Researcher: The site on this Flavobacteriaceae DUF3052 domain-containing protein mixes greasy side chains with charged and polar groups. An antibody Fv has to cover the former while replacing the water it strips from the latter.

The target is: MSKTTKKLKLQQYSDIYILNKPESFDDTFKDISYSESIVTTSCVECALVFSQTKDEFINQMLTLFPRLLDHSVVWVFYPNDTSISEISKLHIELDWDFLGDYRLKPTKLIAIDNTWNAMKIKKIHV

The starting Fv, numbered sequentially along each chain, is: VH: QVQLVQSGAEVKKPGASVKVSCKASGYTFTELIINWVRQATGQGLEWMGWMIPEIGHTGYAQKFQGRVTMTRNTSISTAYMELSSLRSEDTAVYYCARKLEDDDYDDFNALDVWGQGTTVTVSS VL: QSVLTQPPSVSAAPGQKVTISCSGSSSNIGLYNVYWYQQLPGTAPKLLIYSNNKRPSGIPDRFSGSKSGTSATLGITGLQTGDEADYYCGTSDFRRIGAGVFGGGTKLTVL

Structure prediction before any mutation:
């Protein structure tokens, strides 16, 4: 079980969805069962979403949002390199306010490796 | 037993840079995020940024973006904050503080242990 | 300039109770946990309350916290002269993830 899998506590989920996973993460998730598509499911309890741009992330969230349950967890994996402005915009601008349109909030930031961060996103409860 | 010990007071001229150190002891330095917060005389607390010691990743307040660099040396459990292009308005006490670990509550920016502070005076 | 609004000062006699308010918005206190810090004269801040109402080890139960809507309150009972300090609320802001925000501080005087 990889360090990343332990950090995200993925063992507690029976169904994990990993969207837009780069090849550099092939070994990271080798020992867990996951799906790379949400097309055939109506319910997602845990999703890992890889995004390099804000637009890419927003497009994925539009598809993912209708499938989220009250207790669902989304981890957004995004680049941390501030030398590439498009890649670093989510990290530097700290601009997550669009999540409010989907009643979602960021709750926890962790480091994955030298290139990627992950942000935990959960539903806002009334 | 858990403590953060900062470097001593600094006097600088406008345009110079300052680098403040923050040595951790009593816990595993790489496990918890380090924040930097400053306080001008008679003023409130101002958050500057965070740094993840394990990998060196940072997030800076917009006000300091481009002038601040937060780094670490994990072999000696020490965090650093460097502020460049100093102005008289940067005269303040600079604190390092570690993020509270709280697995159950997602306490995003709670800071449970603070350094003693480093006074930086910027005068011509 | 502070995102969170606190009264500039409060005072009370030893043995009495005071409350210190912290007003924010739906993007900060409305969504995130509130923390309270005590800063004794000439010292660094010290965490007093976290997760809205929890005390770190070593903080006596005469310090309490609560949160309702977009506001939070620090309560101090049995005031002692050693409680004379500046008190700051803090939280996170939805629009500035990872960024800490602080109140302007409240000076407590024990008469």
């Amino acid at each position: 079980m990889s360090k990343t899998t332990k950090k995200l506590k993925l063992q507690q989920y029976s169904d994990i969805y990993i969207l837009n996973k780069p090849e550099s993460f092939d070994d990271t998730f080798k020992d867990i069962s996951y799906s790379e598509s949400i097309v055939t499911t109506s319910c997602v309890e845990c999703a890992l979403v890889f995004s390099q741009t804000k637009d890419e992330f927003i497009n994925q969230m539009l598809t993912l949002f209708p499938r989220l349950l009250d207790h669902s967890v989304v981890w957004v994996f995004y680049p941390n390199d501030t030398s590439i402005s498009e890649i670093s915009k989510l990290h530097i601008e700290l601009d997550w306010d669009f999540l409010g349109d989907y009643r979602l909030k960021p709750t926890k930031l962790i480091a994955i490796d030298n290139t990627w961060n992950a942000m935990k996103i959960k539903k806002i409860h009334v | 037993q858990v403590q953060l010990v900062q470097s001593g007071a600094e006097v600088k001229k406008p345009g110079a840079s300052v680098k403040v150190s923050c040595k951790a002891s009593g816990y595993t330095f790489t496990e918890l995020i380090i924040n930097w917060v400053r306080q001008a005389t008679g003023q409130g607390l101002e958050w500057m940024g965070w740094m993840i010691p394990e990998i060196g990743h940072t997030g800076y307040a917009q006000k300091f973006q481009g002038r601040v660099t937060m780094t670490r040396n994990t072999s000696i459990s020490t965090a650093y904050m460097e502020l460049s292009s100093l102005r008289s308005e940067d005269t303040a006490v600079y604190y390092c503080a570690r993020k509270l670990e709280d697995d159950d509550y997602d306490d995003f920016n709670a800071l449970d242990v603070w350094g003693q502070g480093t006074t930086v005076t910027v005068s011509s | 300039q502070s995102v969170l609004t606190q009264p500039p000062s409060v005072s009370a006699a030893p043995g009495q109770k005071v409350t210190i308010s912290c007003s924010g918005s739906s993007s900060n206190i409305g969504l995130y946990n509130v923390y309270w810090y005590q800063q004794l004269p000439g010292t660094a801040p010290k965490l007093l309350i976290y997760s809205n109402n929890k005390r770190p080890s070593g903080i006596p139960d005469r310090f309490s916290g609560s949160k309702s809507g977009t506001s939070a309150t620090l309560g101090i009972t049995g005031l002692q002269t050693g409680d004379e300090a500046d008190y700051y609320c803090g939280t996170s802001d939805f629009r500035r993830i990872g960024a800490g925000v602080f109140g302007g501080g409240t000076k407590l005087t024990v008469l």

Modeller: Every structure and binding effect discussed here is a computational prediction, not a measurement.

Researcher: Light-chain Y32, in CDR-L1, hydrogen-bonds to the backbone of target P106. Is Y32L worth pursuing?

Modeller: No, it is predicted to bind far worse, with no reliable pose. Leucine cannot make that side-chain hydrogen bond, which may be why.

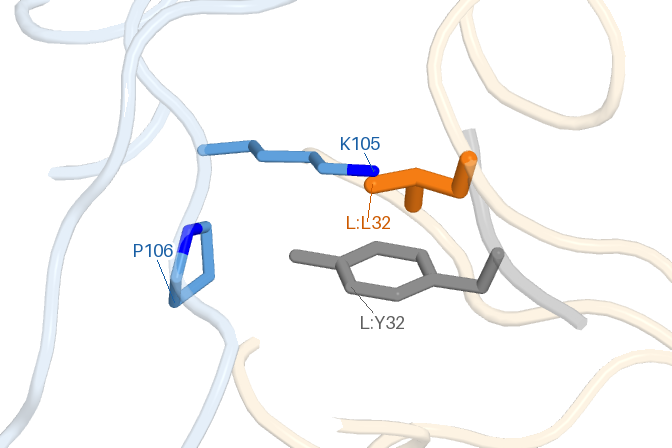
Light-chain Y32L beside target K105 and P106, with the old side chain gray, the new one orange and target residues blue. Dashes in these pictures mark polar contacts in a single prediction; only those that persist from model to model count as bonds in the text.

Researcher: Heavy-chain I33 grazes target L109, and light-chain F94 rests against target W96, D97 and P106. How does heavy-chain I33V with light-chain Y32K/F94L change affinity?

Modeller: Predicted affinity falls sharply, and the placement is uncertain. Losing the tyrosine again could suffice, but the three mutations aren't separated.

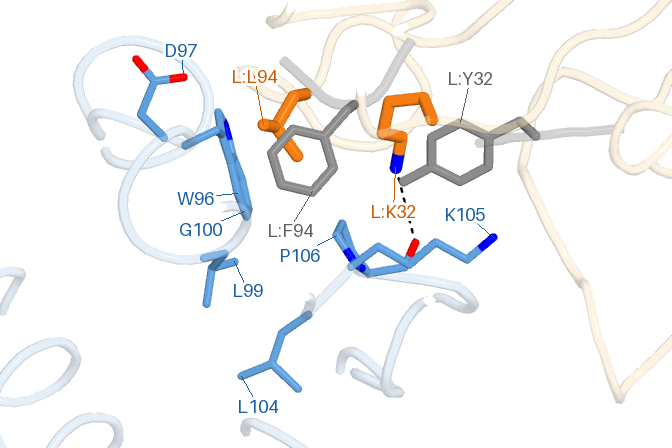
Light-chain Y32K/F94L near target W96, D97, K105 and P106.

Researcher: Heavy-chain W50, in CDR-H2, lies against target L109. Is binding preserved in W50M?

Modeller: Yes, essentially, in the prediction; the baseline stays. Methionine makes no lasting contact, while light-chain R96 gains a salt bridge to target E93, possibly compensating.

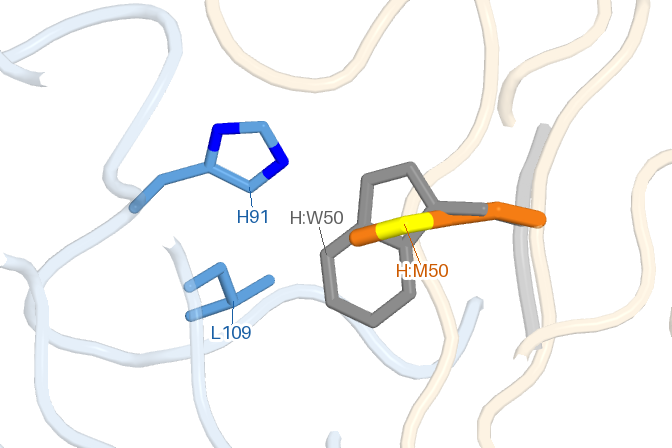
Heavy-chain W50M near target H91 and L109.

Researcher: Heavy-chain D106, in CDR-H3, touches target T107 and forms a salt bridge with K122. Is D106L a gain, a loss or neutral?

Modeller: A large predicted loss, without a dependable pose. Leucine cannot pair with the lysine's positive charge, so that bridge probably matters.

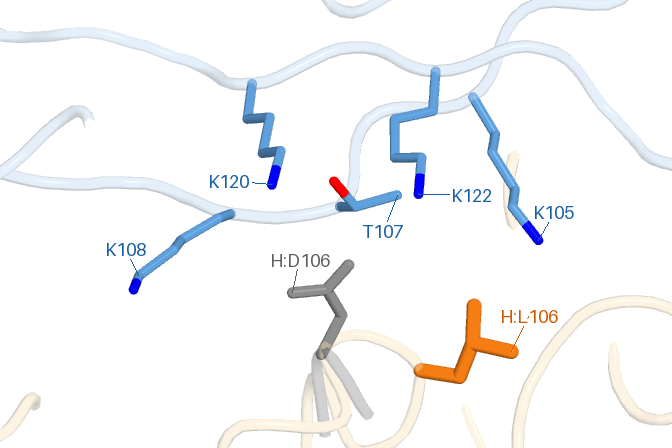
Heavy-chain D106L near target T107 and K122.

Researcher: Heavy-chain I52, in CDR-H2, contacts target A111. Is I52V worth pursuing?

Modeller: Not for binding, which is predicted to stay about level. The shorter valine only brushes that alanine, suggesting the contact contributes little.

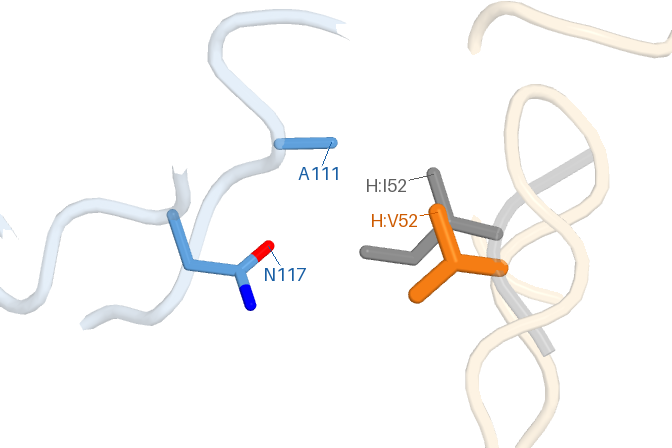
Heavy-chain I52V near target A111 and N117.

Researcher: In CDR-L3, light-chain F94 covers target W96, D97 and P106. What does F94I do to affinity?

Modeller: It raises predicted affinity and becomes the baseline. Isoleucine meets target W96, K105 and P106, and light-chain Y32 now also leans on that lysine. A smaller, branched hydrophobe may let both loops settle better.

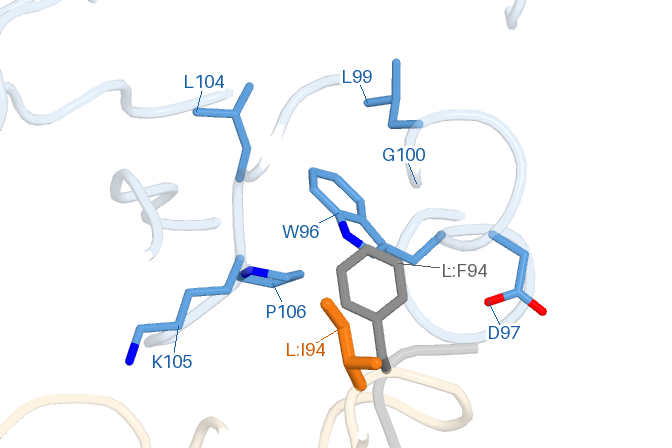
Light-chain F94I near target W96, D97, K105 and P106.

Researcher: Light-chain L31 touches target I124, and its backbone hydrogen-bonds to target K105. Does binding survive L31G?

Modeller: No, predicted binding is greatly reduced, and no clear pose emerges. Glycine removes the hydrophobic contact and may loosen the backbone that makes the bond.

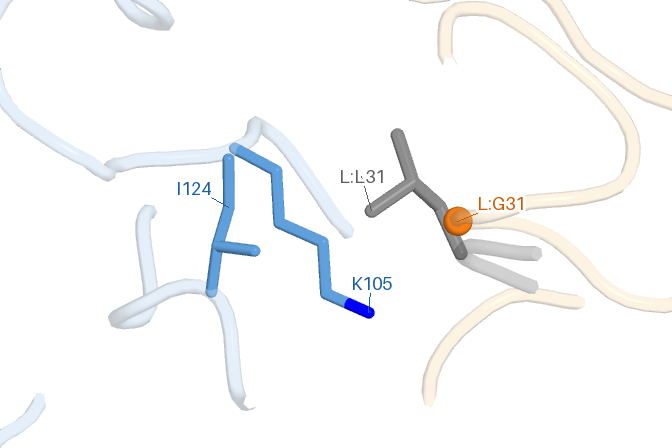
Light-chain L31G near target K105 and I124.

Researcher: Heavy-chain D107, in CDR-H3, has no persistent target contact. How would you label D107L?

Modeller: A predicted loss. Leucine reaches target L109, but the pose shifts, and heavy-chain D106 trades target T107 and the K122 salt bridge for contact with K108. The new packing apparently doesn't repay that.

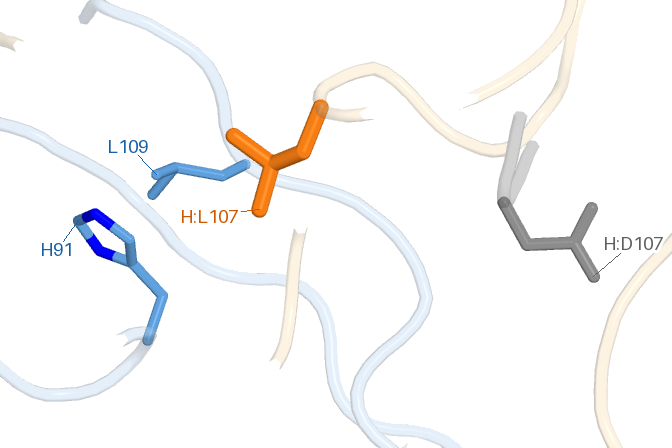
Heavy-chain D107L near target H91 and L109, with the old binder laid onto the new pose.

Researcher: Light-chain Y32 now both contacts target K105 and bonds to the P106 backbone. Is Y32I worth taking further?

Modeller: No, computed binding is far worse, with no trustworthy pose. As with leucine, hydrophobicity seems no substitute for the ring and its hydroxyl.

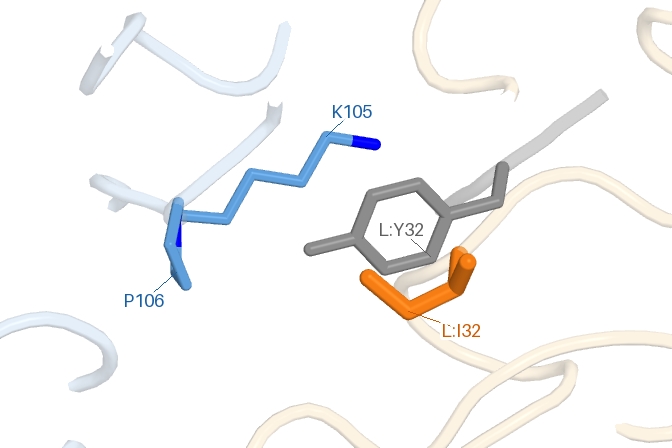
Light-chain Y32I near target K105 and P106.

Researcher: Light-chain G100, in CDR-L3, makes no regular contact with the target. How does G100T change affinity?

Modeller: Predicted affinity rises, so it joins the baseline. Threonine also stays off the target, but light-chain I94 gains a backbone-to-backbone hydrogen bond with target W96, and light-chain R95 packs against target D97. Replacing a flexible glycine may steady the loop.

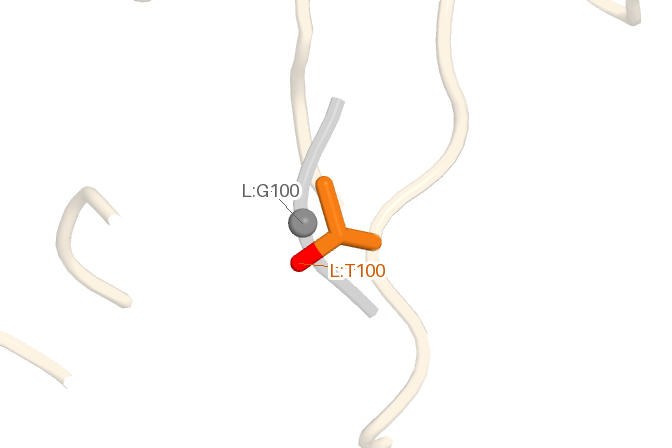
Light-chain G100T, with no target residue close enough to draw.

Researcher: Besides that backbone bond, light-chain I94 touches target W96, D97, K105 and P106. Is binding preserved in I94L?

Modeller: No, it is predicted to drop. Leucine lacks the bond and the target K105 contact, and light-chain R95 stops packing against target D95. Isoleucine's branching next to the backbone may suit this loop better.

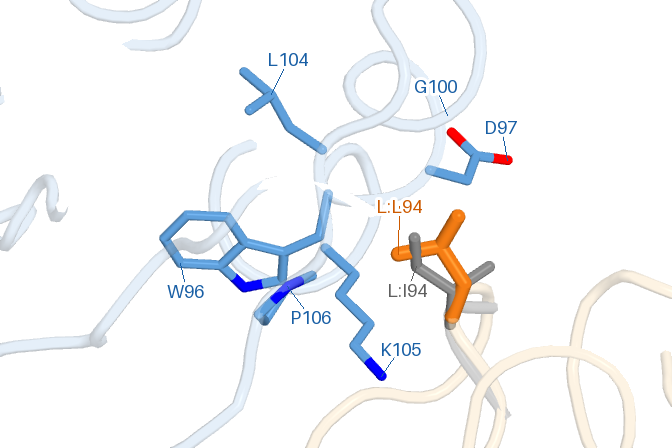
Light-chain I94L near target W96, D97, K105 and P106.

Researcher: Light-chain R95 lies against target D95 and D97, forming salt bridges with both. Is R95N a gain, a loss or neutral?

Modeller: A large computed loss. Asparagine only skims target I92, L94 and D97, and light-chain I94 loses its backbone bond. The acidic pair probably needs arginine's reach and positive charge.

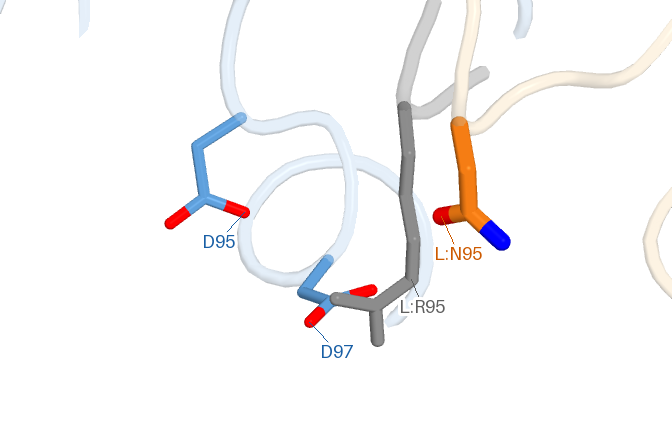
Light-chain R95N near target D95 and D97.

Researcher: Light-chain I94D replaces the isoleucine resting on target W96, D97, K105 and P106. Is that mutant worth pursuing?

Modeller: No, it is predicted to bind far worse and cannot be placed reliably. Burying a carboxylate against tryptophan and proline, near another aspartate, is probably costly.

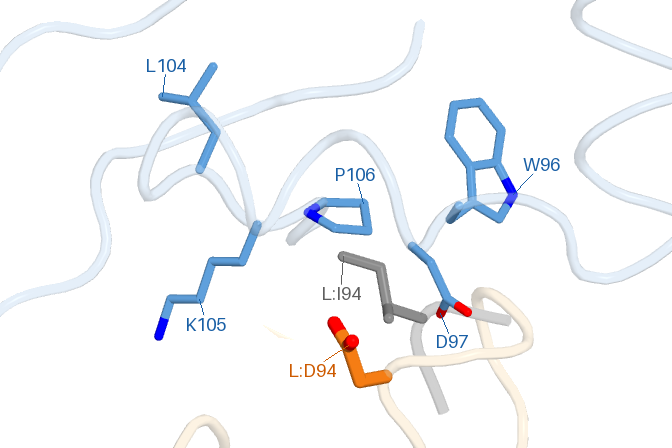
Light-chain I94D near target W96, D97, K105 and P106.

Researcher: In CDR-H2, heavy-chain E54 forms salt bridges with target K3 and K7, and heavy-chain I55 touches target A111 and D113. How does heavy-chain E54Q/I55N with light-chain I94L change affinity?

Modeller: Predicted affinity rises, and all three enter the baseline. Heavy-chain Q54 hydrogen-bonds to target K7 and touches A111. Heavy-chain N55 bonds to target N117, to the D113 backbone and, through its own backbone, to N80. Heavy-chain H57 gains a bond to target Y78, while light-chain L94 keeps only target K105 and P106. Since I94L alone is unfavorable, the heavy-chain pair's polar network is the likely source, though neither mutation is isolated.

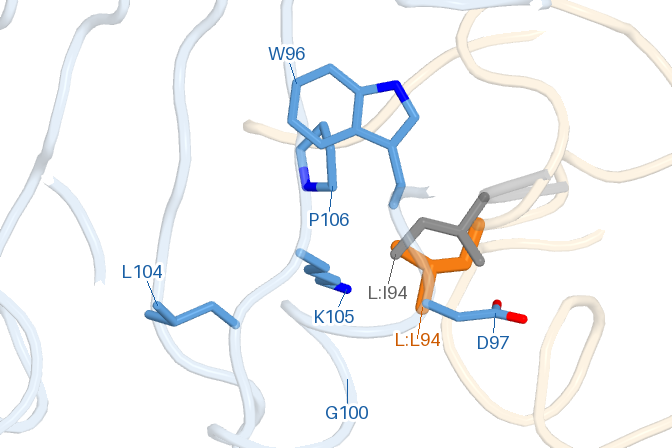
Light-chain I94L near target W96, D97, K105 and P106.

Researcher: Heavy-chain N55Q lengthens the amide residue bonded to target N80, D113 and N117. Is binding preserved?

Modeller: No, modelled binding is greatly reduced. Glutamine keeps only the target N117 bond, and heavy-chain Q54 and H57 lose their bonds to target K7 and N80, respectively. One extra methylene seems to misalign the network.

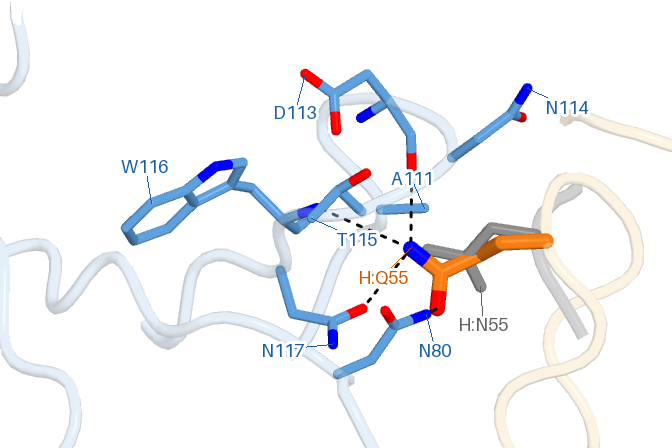
Heavy-chain N55Q near target N80, D113, N114 and N117.

Researcher: Heavy-chain H57 hydrogen-bonds to target Y78 and N80 and touches S88 and N117. What label does H57Q get?

Modeller: A predicted loss. Glutamine touches target N80 and bonds to N117, but both original bonds go. Histidine's rigid ring may position its polar atoms better.

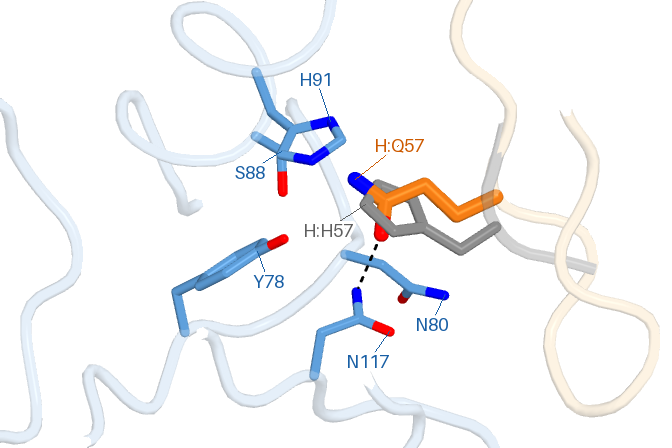
Heavy-chain H57Q near target Y78, N80, S88 and N117.

Researcher: Light-chain I97 contacts target W96, P106 and M119, while heavy-chain N55 and H57 both bond to target N80. Is heavy-chain N55I/H57A with light-chain I97F worth pursuing?

Modeller: No, expected binding is far worse. Phenylalanine keeps the same partners, but the new isoleucine only packs, and alanine scarcely reaches target N80 and N117. Heavy-chain F108 also loses its backbone bond with target T107. Lost hydrogen bonds are a plausible cause, though no single mutation can be blamed.

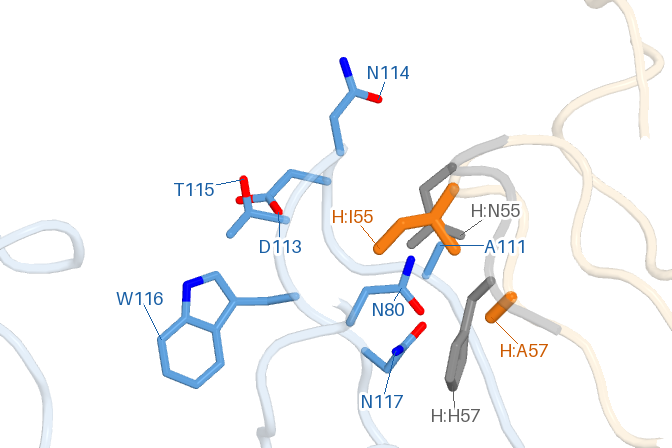
Heavy-chain N55I/H57A near target N80, A111, N114 and N117.

Researcher: Which design comes out best overall?

Modeller: The one carrying heavy-chain E54Q/I55N and light-chain F94L/G100T. Its predicted binding is far better than the start's, with moderate confidence in the interface.

Its sequence is: VH: QVQLVQSGAEVKKPGASVKVSCKASGYTFTELIINWVRQATGQGLEWMGWMIPQNGHTGYAQKFQGRVTMTRNTSISTAYMELSSLRSEDTAVYYCARKLEDDDYDDFNALDVWGQGTTVTVSS VL: QSVLTQPPSVSAAPGQKVTISCSGSSSNIGLYNVYWYQQLPGTAPKLLIYSNNKRPSGIPDRFSGSKSGTSATLGITGLQTGDEADYYCGTSDLRRIGATVFGGGTKLTVL

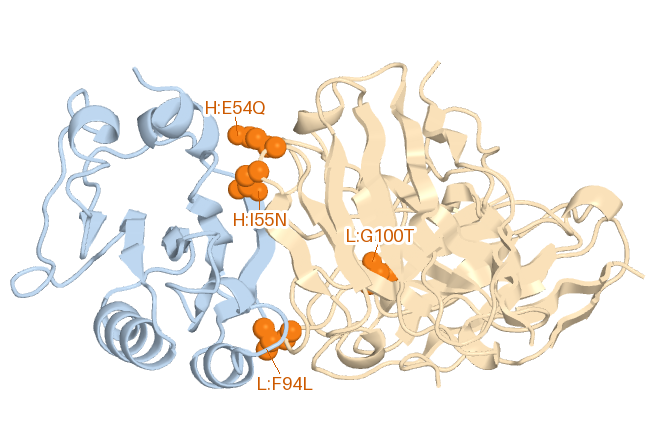
The final complex, with the target pale blue, the binder pale orange and side chains that differ from the start as orange spheres.

Researcher: So what does this target want from a binder?

Modeller: The predictions favor closely fitted polar groups around target Y78, N80 and N117: heavy-chain N55 and H57, accompanied by Q54. They also favor matched charges, with heavy-chain D106 facing target K122 and light-chain R95 facing target D95 and D97.

Around target K105 and P106, they favor light-chain L31 and Y32, plus a hydrophobe at light-chain 94. Isoleucine beats phenylalanine and leucine there in direct comparisons, although the best design carries leucine. Threonine at light-chain 100 seems to help indirectly, while heavy-chain 50 and 52 tolerate the smaller hydrophobes tried.

They argue against glycine at light-chain 31, aliphatic residues at 32 and aspartate at 94. On the heavy chain, they disfavor glutamine at 55 or 57 and leucine at 106 or 107.